Our target was an SCP domain-containing protein from Hydrocarboniphaga, or possibly one domain of it: MNVIETHLLGLLERANTARLDSGTNVLRIERRLTSAALDHALFLAEGGFLSHGGRHDSTPASRAEAVGYNWSRVGENVLARTTADADEAYLQWWNSEGHRANLLEPAFIDCGLARAYSPRVDCWYYVMLLAAPA

We started from this 65-residue minibinder: MKSARDIVLEILQEIIEADPDAGFKPPDNIKFYKVLAEFLAENGINLSAEEAQKLFFEVWEEVKQ

This is the structural model for those sequences.
């Protein structure tokens, strides 16, 4: 049973294909990080503003800690799009130098991946929380 | 006490940090500015959506320079 939304499996597969092509490991979906990513996506959808800052002034690292993930390194990619097409979301991250660097970072082992729709702003918010275990 | 301008600047800076691509453009969707006005109201600043939009554009112009 997949712990992420089915539409996002293709996004993960594309990221892992790029990682293998770059000579690094595949990312594993991690249940707790996905729960943290979903909470942040819901927060962004509630507020309508894209940010790495989250509920209760949280950071990507503190959100990982809050779900019990013991990390040595944390990164995060976020995105707001008016469409629900996860392939387009991947391509936008891929075409961004900073986001692509997170997609390809060899230190990351685990990730959480989620999205949420905001009817207030008519936008989809995507969150990919990437981490290396302690 | 943060001014309306300071709050909008912080929001915009966080958006840019989260998505630093040169392709970022201020939304032309009034729903975004209604949400911004609601957020400002939660912070004690009462602007219409149109006033919030004008402020956002002014701050955006300052930042892109």
């Amino acid at each position: 049973m997949n712990v992420i939304e089915t539409h996002l499996l293709g996004l993960l597969e594309r990221a892992n294909t790029a990682r293998l092509d770059s000579g690094t490991n595949v990312l594993r979906i991690e249940r707790r990080l996905t729960s943290a990513a979903l909470d942040h996506a819901l927060f962004l959808a509630e507020g309508g503003f894209l940010s790495h800052g989250g509920r209760h002034d949280s950071t990507p690292a503190s959100r990982a800690e809050a779900v019990g993930y013991n990390w040595s390194r944390v990164g995060e990619n976020v995105l707001a799009r008016t469409t629900a097409d996860a392939d387009e979301a991947y391509l936008q991250w891929w075409n961004s130098e900073g986001h692509r660097a997170n997609l390809l970072e060899p230190a990351f082992i685990d990730c959480g991946l989620a999205r949420a729709y905001s009817p207030r702003v008519d936008c989809w918010y995507y969150v990919m929380l990437l981490a290396a275990p302690a | 006490m943060k001014s309306a301008r300071d709050i909008v600047l912080e929001i915009l800076q966080e958006i840019i940090e989260a998505d630093p691509d040169a392709g970022f453009k201020p939304p032309d969707n009034i729903k975004f500015y209604k949400v911004l006005a609601e957020f400002l109201a939660e912070n004690g600043i009462n602007l219409s959506a149109e006033e919030a939009q004008k402020l956002f554009f002014e701050v955006w112009e300052e930042v892109k320079q």

The site on the target included a loop carrying Phe49, Leu50, Ser51 and His52, a patch formed by Gln92, Ser96 and His99, and another loop carrying Arg120 and Val121. The binder faced them with its first three helices and connecting loops. Every complex you'll see was modeled, and every binding outcome is a prediction from those models. A script chose swaps in the binder, and each trial was compared with the parent, the best design up to that point.

## Trial 1

We began with D19S/E38N. Asp19, in a binder loop, hydrogen-bonded to the target's Gln92 and rested on His99, while Glu38, in helix 3, formed a salt bridge with the target's Arg120. If I had to sum up the prediction, it'd be "much worse." No reliable pose emerged. Removing both negative charges may have weakened separate anchors, but I couldn't divide the blame.

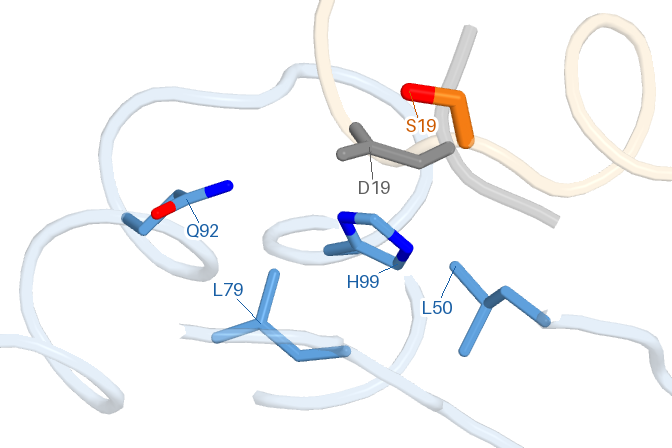
D19S on the parent's pose near target Gln92 and His99, with old side chains gray, new ones orange and target residues blue. Only one of the repeated predictions is pictured each time, with dashes for its possible hydrogen bonds; only those that persist from model to model count as bonds in the text.

## Trial 2

Next came E17D/D19N/N29Q. Glu17, in helix 1, grazed the target's His52, Asp19 bonded to Gln92, and loop residue Asn29 hydrogen-bonded to the backbone of target Val121. With the parent as baseline, predicted affinity fell sharply. The model couldn't place this binder confidently. These swaps looked conservative, but hydrogen bonds are sensitive to reach and charge, which may have mattered.

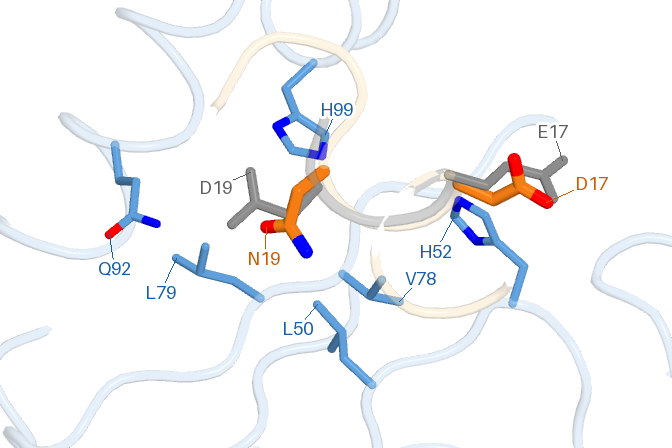
D19N and E17D on the parent's pose, with target His52, Gln92 and His99.

## Trial 3

In E14K/I15V/D21Q, Glu14 in helix 1 had hydrogen-bonded to the target's Ser51, Ile15 had packed against Leu50, and Asp21 in helix 2 had bonded to Ser96. Given these swaps, the model expected diminished binding. The pose was uncertain. Lysine's side chain cannot accept a hydrogen bond as glutamate's can, which offered one possible explanation.

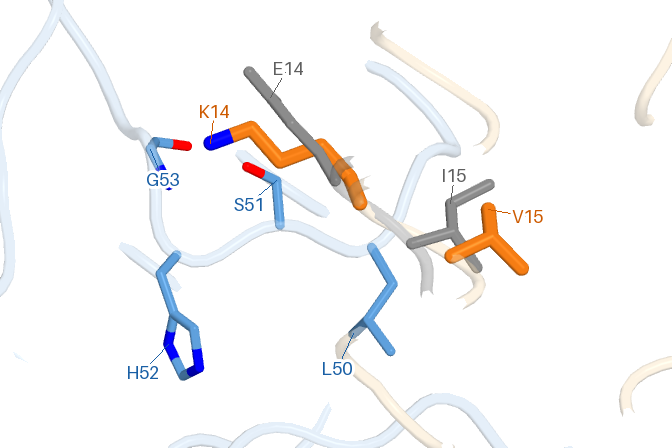
E14K and I15V on the parent's pose, beside target Leu50 and Ser51.

## Trial 4

E14H/V35S/L36I changed the binder's partner for Ser51 and two helix 3 residues. Val35 had touched the target's Phe49, Arg120 and Val121, and Leu36 had touched Phe49. As far as predicted binding went, the combination was very detrimental. With no trustworthy pose, I could only suspect that polar serine and branched isoleucine fitted poorly around the aromatic ring, or that Glu14 was missed.

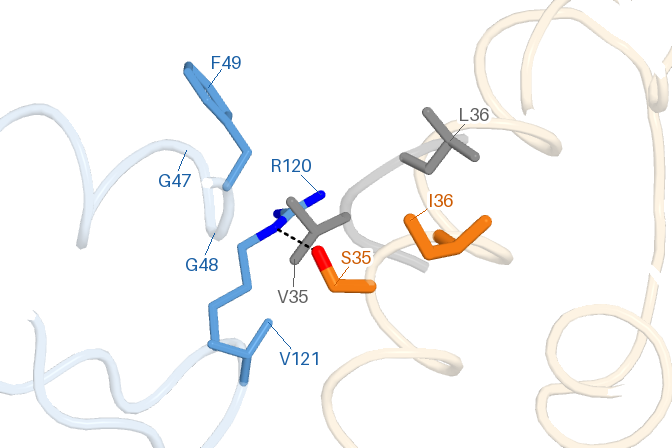
V35S and L36I near target Phe49, Arg120 and Val121.

## Trial 5

D21N/E38L replaced the acids that engaged the target's Ser96 and Arg120. My summary of this prediction would be "far worse." No dependable binding arrangement appeared. Leucine cannot form a salt bridge, though neutralizing Asp21 could also have contributed.

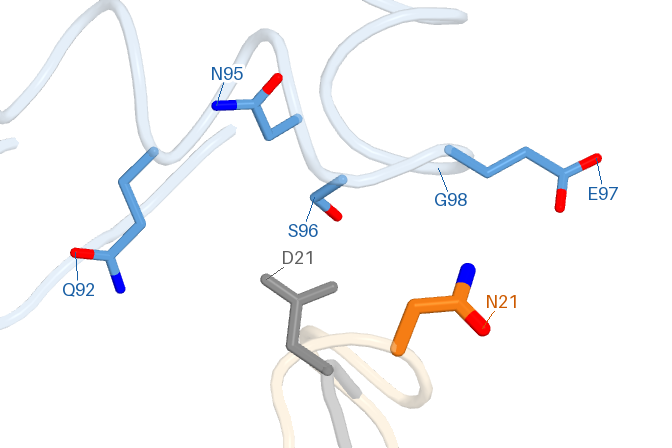
D21N on the parent's pose, near target Gln92 and Ser96.

## Trial 6

I15M/E17K altered helix 1, where Ile15 lay against the target's Leu50 and Glu17 brushed His52. Against the parent, modeled affinity rose greatly, and this became the new parent.

Met15 only skimmed Leu50, and Lys17 still brushed His52. Elsewhere, the binder's Lys31 gained contact with target Val121, while Asp19 stopped resting on His99. Perhaps the binder settled differently, but those contacts hardly explained such a gain, and neither swap was tested alone.

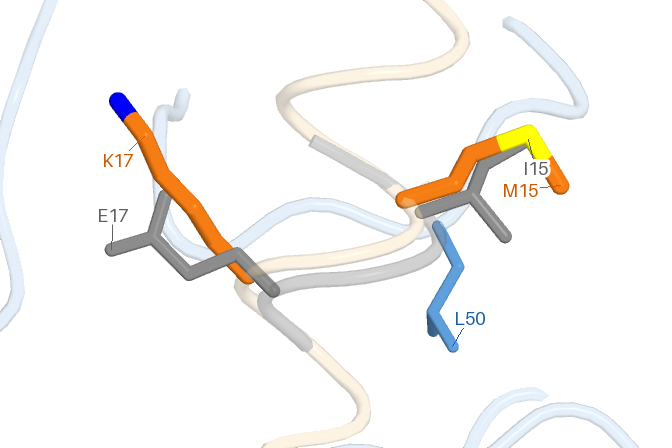
I15M and E17K, with target Leu50.

## Trial 7

A41K replaced a helix 3 alanine that had no consistent contact with the target. The model expected essentially unaltered binding, so the parent stayed. Lysine found no partner either, as you might expect away from the interface.

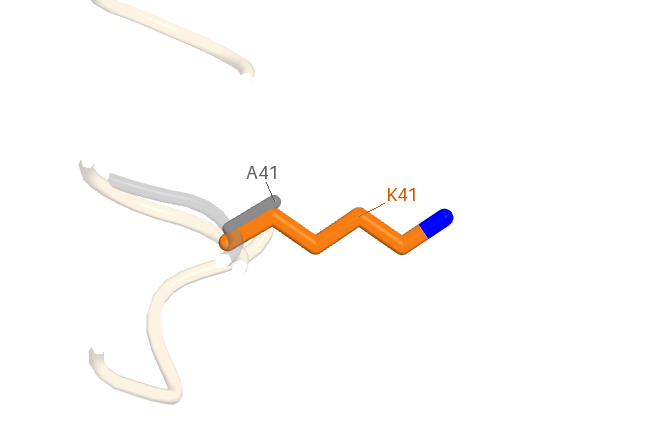
A41K, with no target residue close enough to draw.

## Trial 8

With D21S/L36K/E38M, we changed the residues touching the target's Ser96, Phe49 and Arg120, respectively. For predicted binding, this was highly detrimental. The model offered no convincing pose. Putting a charge into hydrophobic packing while removing both acids gave us several plausible causes.

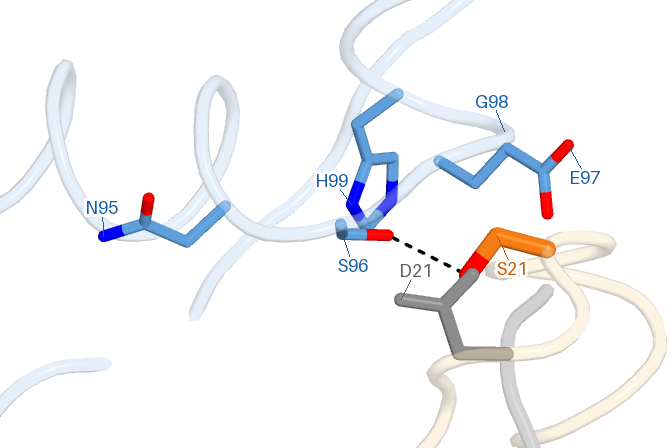
D21S beside target Ser96 and His99.

## Trial 9

Then came E14L/K17T/N29I. Glu14 had bonded to the target's Ser51, Lys17 had grazed His52, and Asn29 had bonded to the Val121 backbone. I'd sum up the forecast as "much worse." The placement was unreliable. Leucine and isoleucine side chains cannot make hydrogen bonds, so those links were probably forfeited.

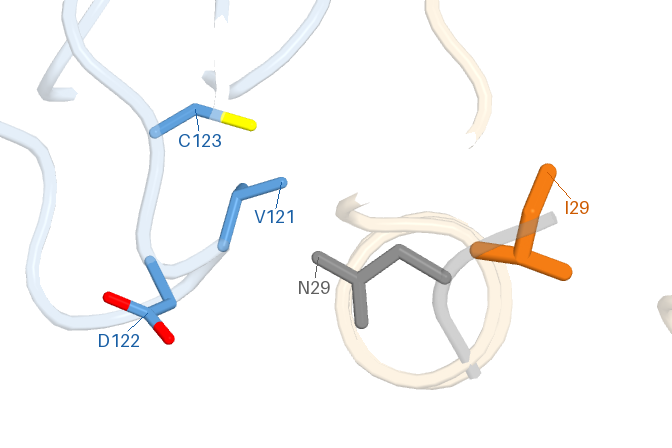
N29I on the parent's pose, near target Val121 and Asp122.

## Trial 10

E14N/K17L/V35I revisited the partners of target Ser51 and His52, along with the valine nestled among Phe49, Arg120 and Val121. Relative to the parent, computed affinity dropped steeply.

Ile35 kept valine's contacts and Leu17 still grazed His52, but Asn14 only skimmed Leu50 and Ser51, without the hydrogen bond. I suspected asparagine was too short, though the other swaps weren't cleared.

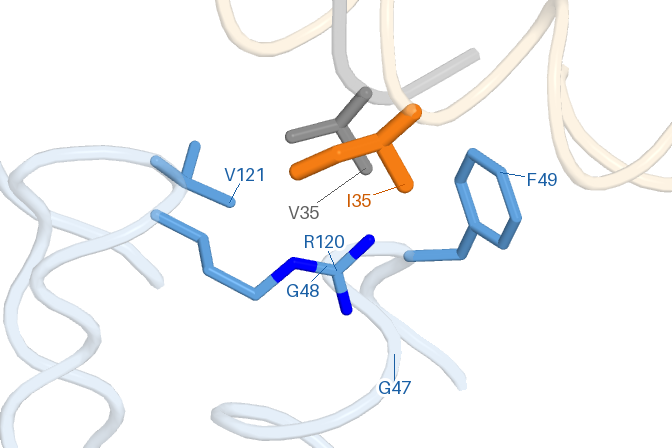
V35I among target Phe49, Arg120 and Val121.

## Trial 11

A22T changed a helix 2 residue that had no lasting target contact. Here the model expected improved binding, and we carried the swap forward. Thr22 made no steady contact either, and neighboring Asp21 stopped packing against target Ser96. The contacts didn't explain the gain, although a shift in helix 2 was conceivable.

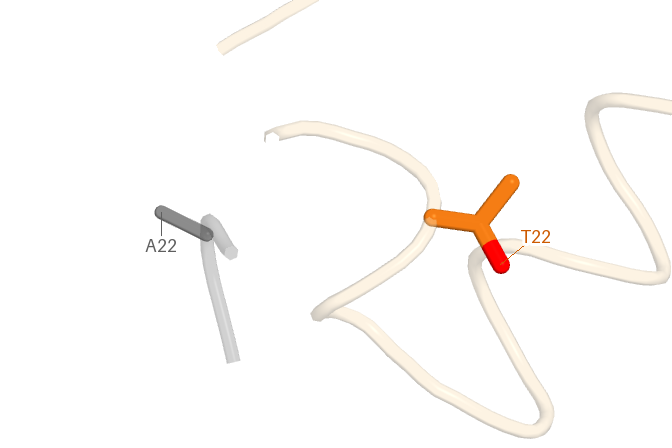
A22T, with the old binder laid onto the new pose and no target residue near enough to draw.

## Trial 12

F39K replaced a helix 3 phenylalanine that lay against the target's Phe49. As far as modeled binding went, it was neutral, and we kept the parent. Lys39 also packed against Phe49, suggesting that its long hydrocarbon stem could stand in for the ring.

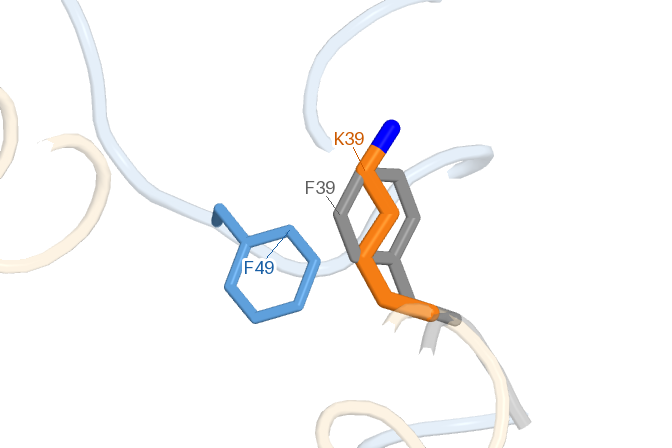
F39K beside target Phe49.

## Trial 13

V35A shortened the valine, which in this parent touched the target's Arg120 and Val121. In a word, the prediction was "worse." Ala35 reached only Arg120. The binder's Lys31 also lost Val121 and formed a salt bridge with target Asp122. That bridge apparently didn't repay the lost packing in this background.

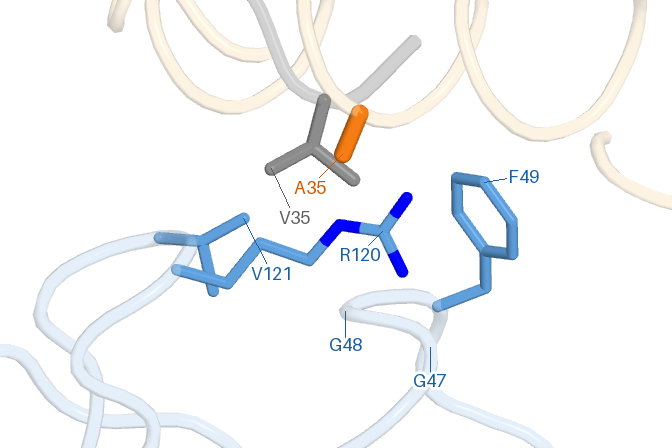
V35A near target Arg120 and Val121.

## Trial 14

In P20Q/D21L/V35S, Pro20 of helix 2 had lightly touched the target's Ser96 and His99, Asp21 now merely grazed Gln92, and Val35 packed against Arg120 and Val121. Compared with the parent, expected affinity was far lower. No credible pose formed. Losing proline's rigidity, exposing a leucine or making position 35 polar could each have contributed.

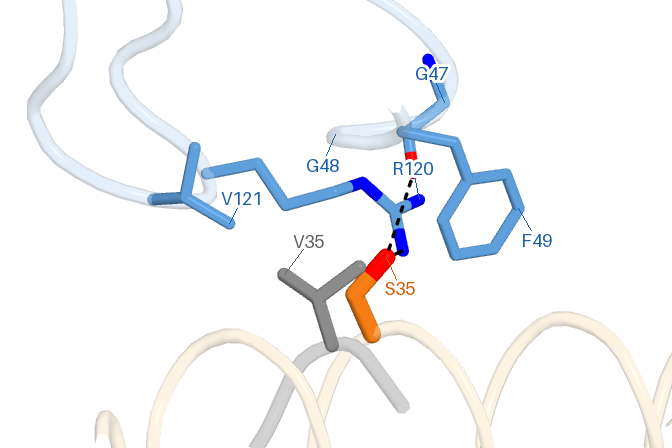
V35S near target Phe49, Arg120 and Val121.

## Trial 15

G23A/V35A/K64T again replaced the valine touching target Arg120 and Val121, along with Gly23 in helix 2 and Lys64 in helix 4, neither of which steadily touched the target. Given this combination, the model expected improved binding, and it became the parent.

Ala35 contacted Arg120, while Ala23 and Thr64 made no steady contact. Since V35A alone had hurt this same parent, one or both companions apparently compensated. Alanine favors helices more than glycine does, so G23A may have steadied helix 2, but it was never isolated.

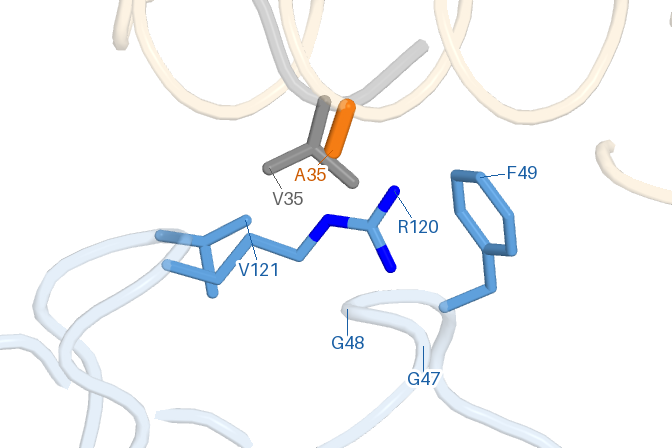
V35A with target Phe49, Arg120 and Val121.

## Trial 16

P26S/E38D/A41K changed the Glu38 that bridged to target Arg120, plus loop residue Pro26 and Ala41, both without regular target contact. For predicted binding, the set was severely detrimental. The model settled on no reliable pose. A looser loop, a shorter acid and an added charge were all candidates.

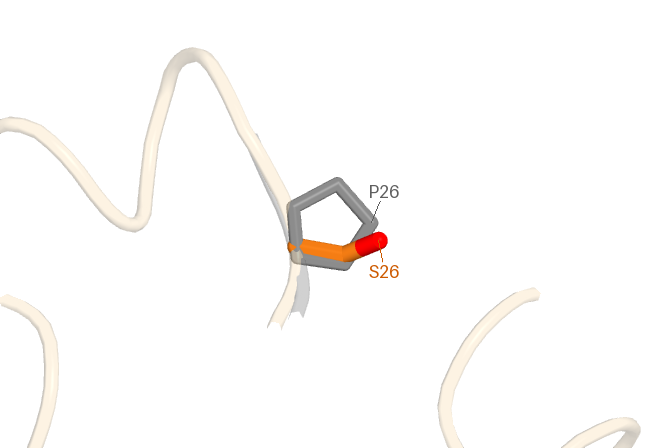
P26S on the parent's pose, with no target residue close enough to draw.

## Trial 17

E38D alone shortened the acid paired with the target's Arg120. My one-word summary of the prediction would be "neutral," and the parent stayed. Asp38 only grazed Arg120, so the salt bridge itself seemed dispensable here. Retaining a negative charge nearby may have been enough.

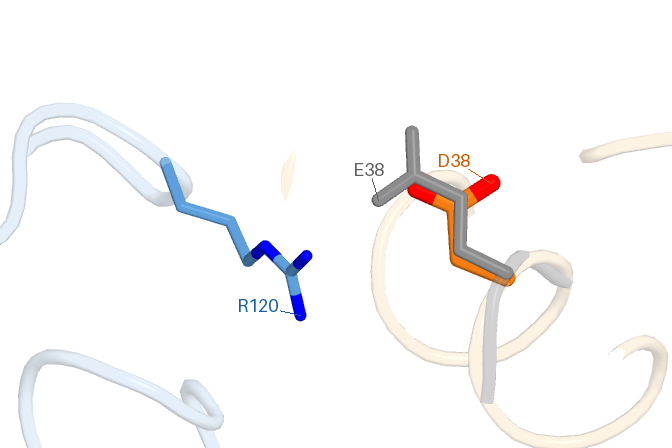
E38D beside target Arg120.

## Trial 18

We returned to A41K, with Ala41 still lacking steady target contact. With this parent as baseline, predicted affinity fell, so the swap was dropped. Lys41 made no steady contact either, leaving the loss unexplained. The same swap had been neutral earlier, suggesting that its effect depended on the surrounding sequence.

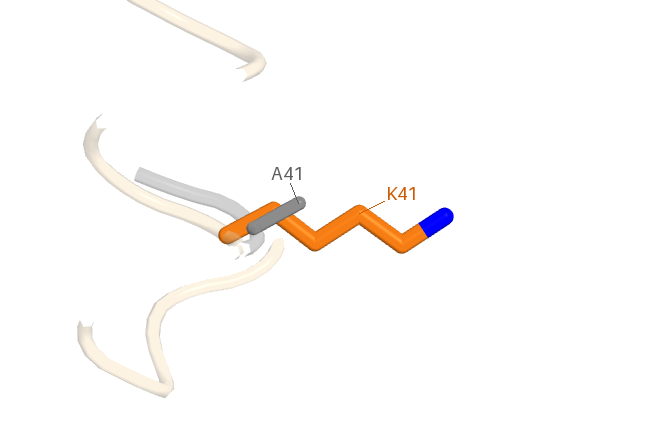
A41K, with no target residue within drawing range.

## What the predictions favored

The best design came from trial 15 and carried I15M/E17K/A22T/G23A/V35A/K64T: MKSARDIVLEILQEMIKADPDTAFKPPDNIKFYKALAEFLAENGINLSAEEAQKLFFEVWEEVTQ

It was predicted to bind far better than the start, with a confidently modeled interface.

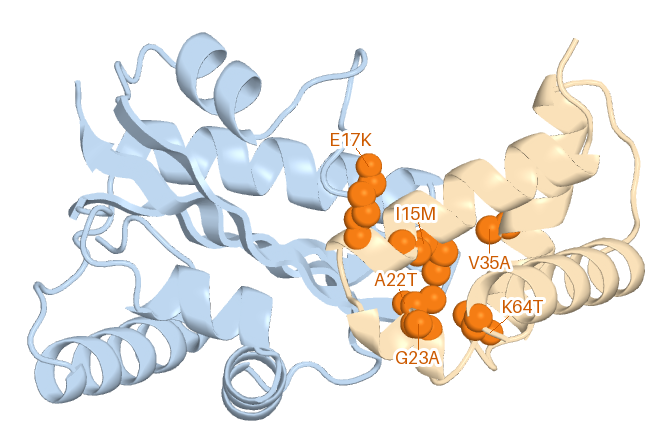
The final complex, with target pale blue, binder pale orange and side chains changed from the start as orange spheres.

So what did this target want? The predictions favored hydrocarbon around its Phe49, supplied by the binder's Ile11, Phe32, Leu36 and Phe39, with lysine tolerated at 39. The binder's small Ala18, never varied, lay against target Leu50 and Ser51 and made a backbone hydrogen bond to His99. Lys31 packed against target Val121, and Ala35 against Arg120. Position 35 seemed to suit a small nonpolar residue, with alanine appearing in an improved design only alongside other swaps.

The favored polar partners were Glu14 for target Ser51, Asn29 for the Val121 backbone, and an acid at 38 near Arg120. I'd avoid replacing Glu14 or Asn29, neutralizing 38, or putting serine at 35. I'd also keep Asp19 and Asp21, although neither remained a firm contact. All those cautions came from combined swaps, so individual blame stayed uncertain. Finally, the predicted gains included changes at the margins of the interface or away from it, so I'd judge each swap in the sequence that will carry it.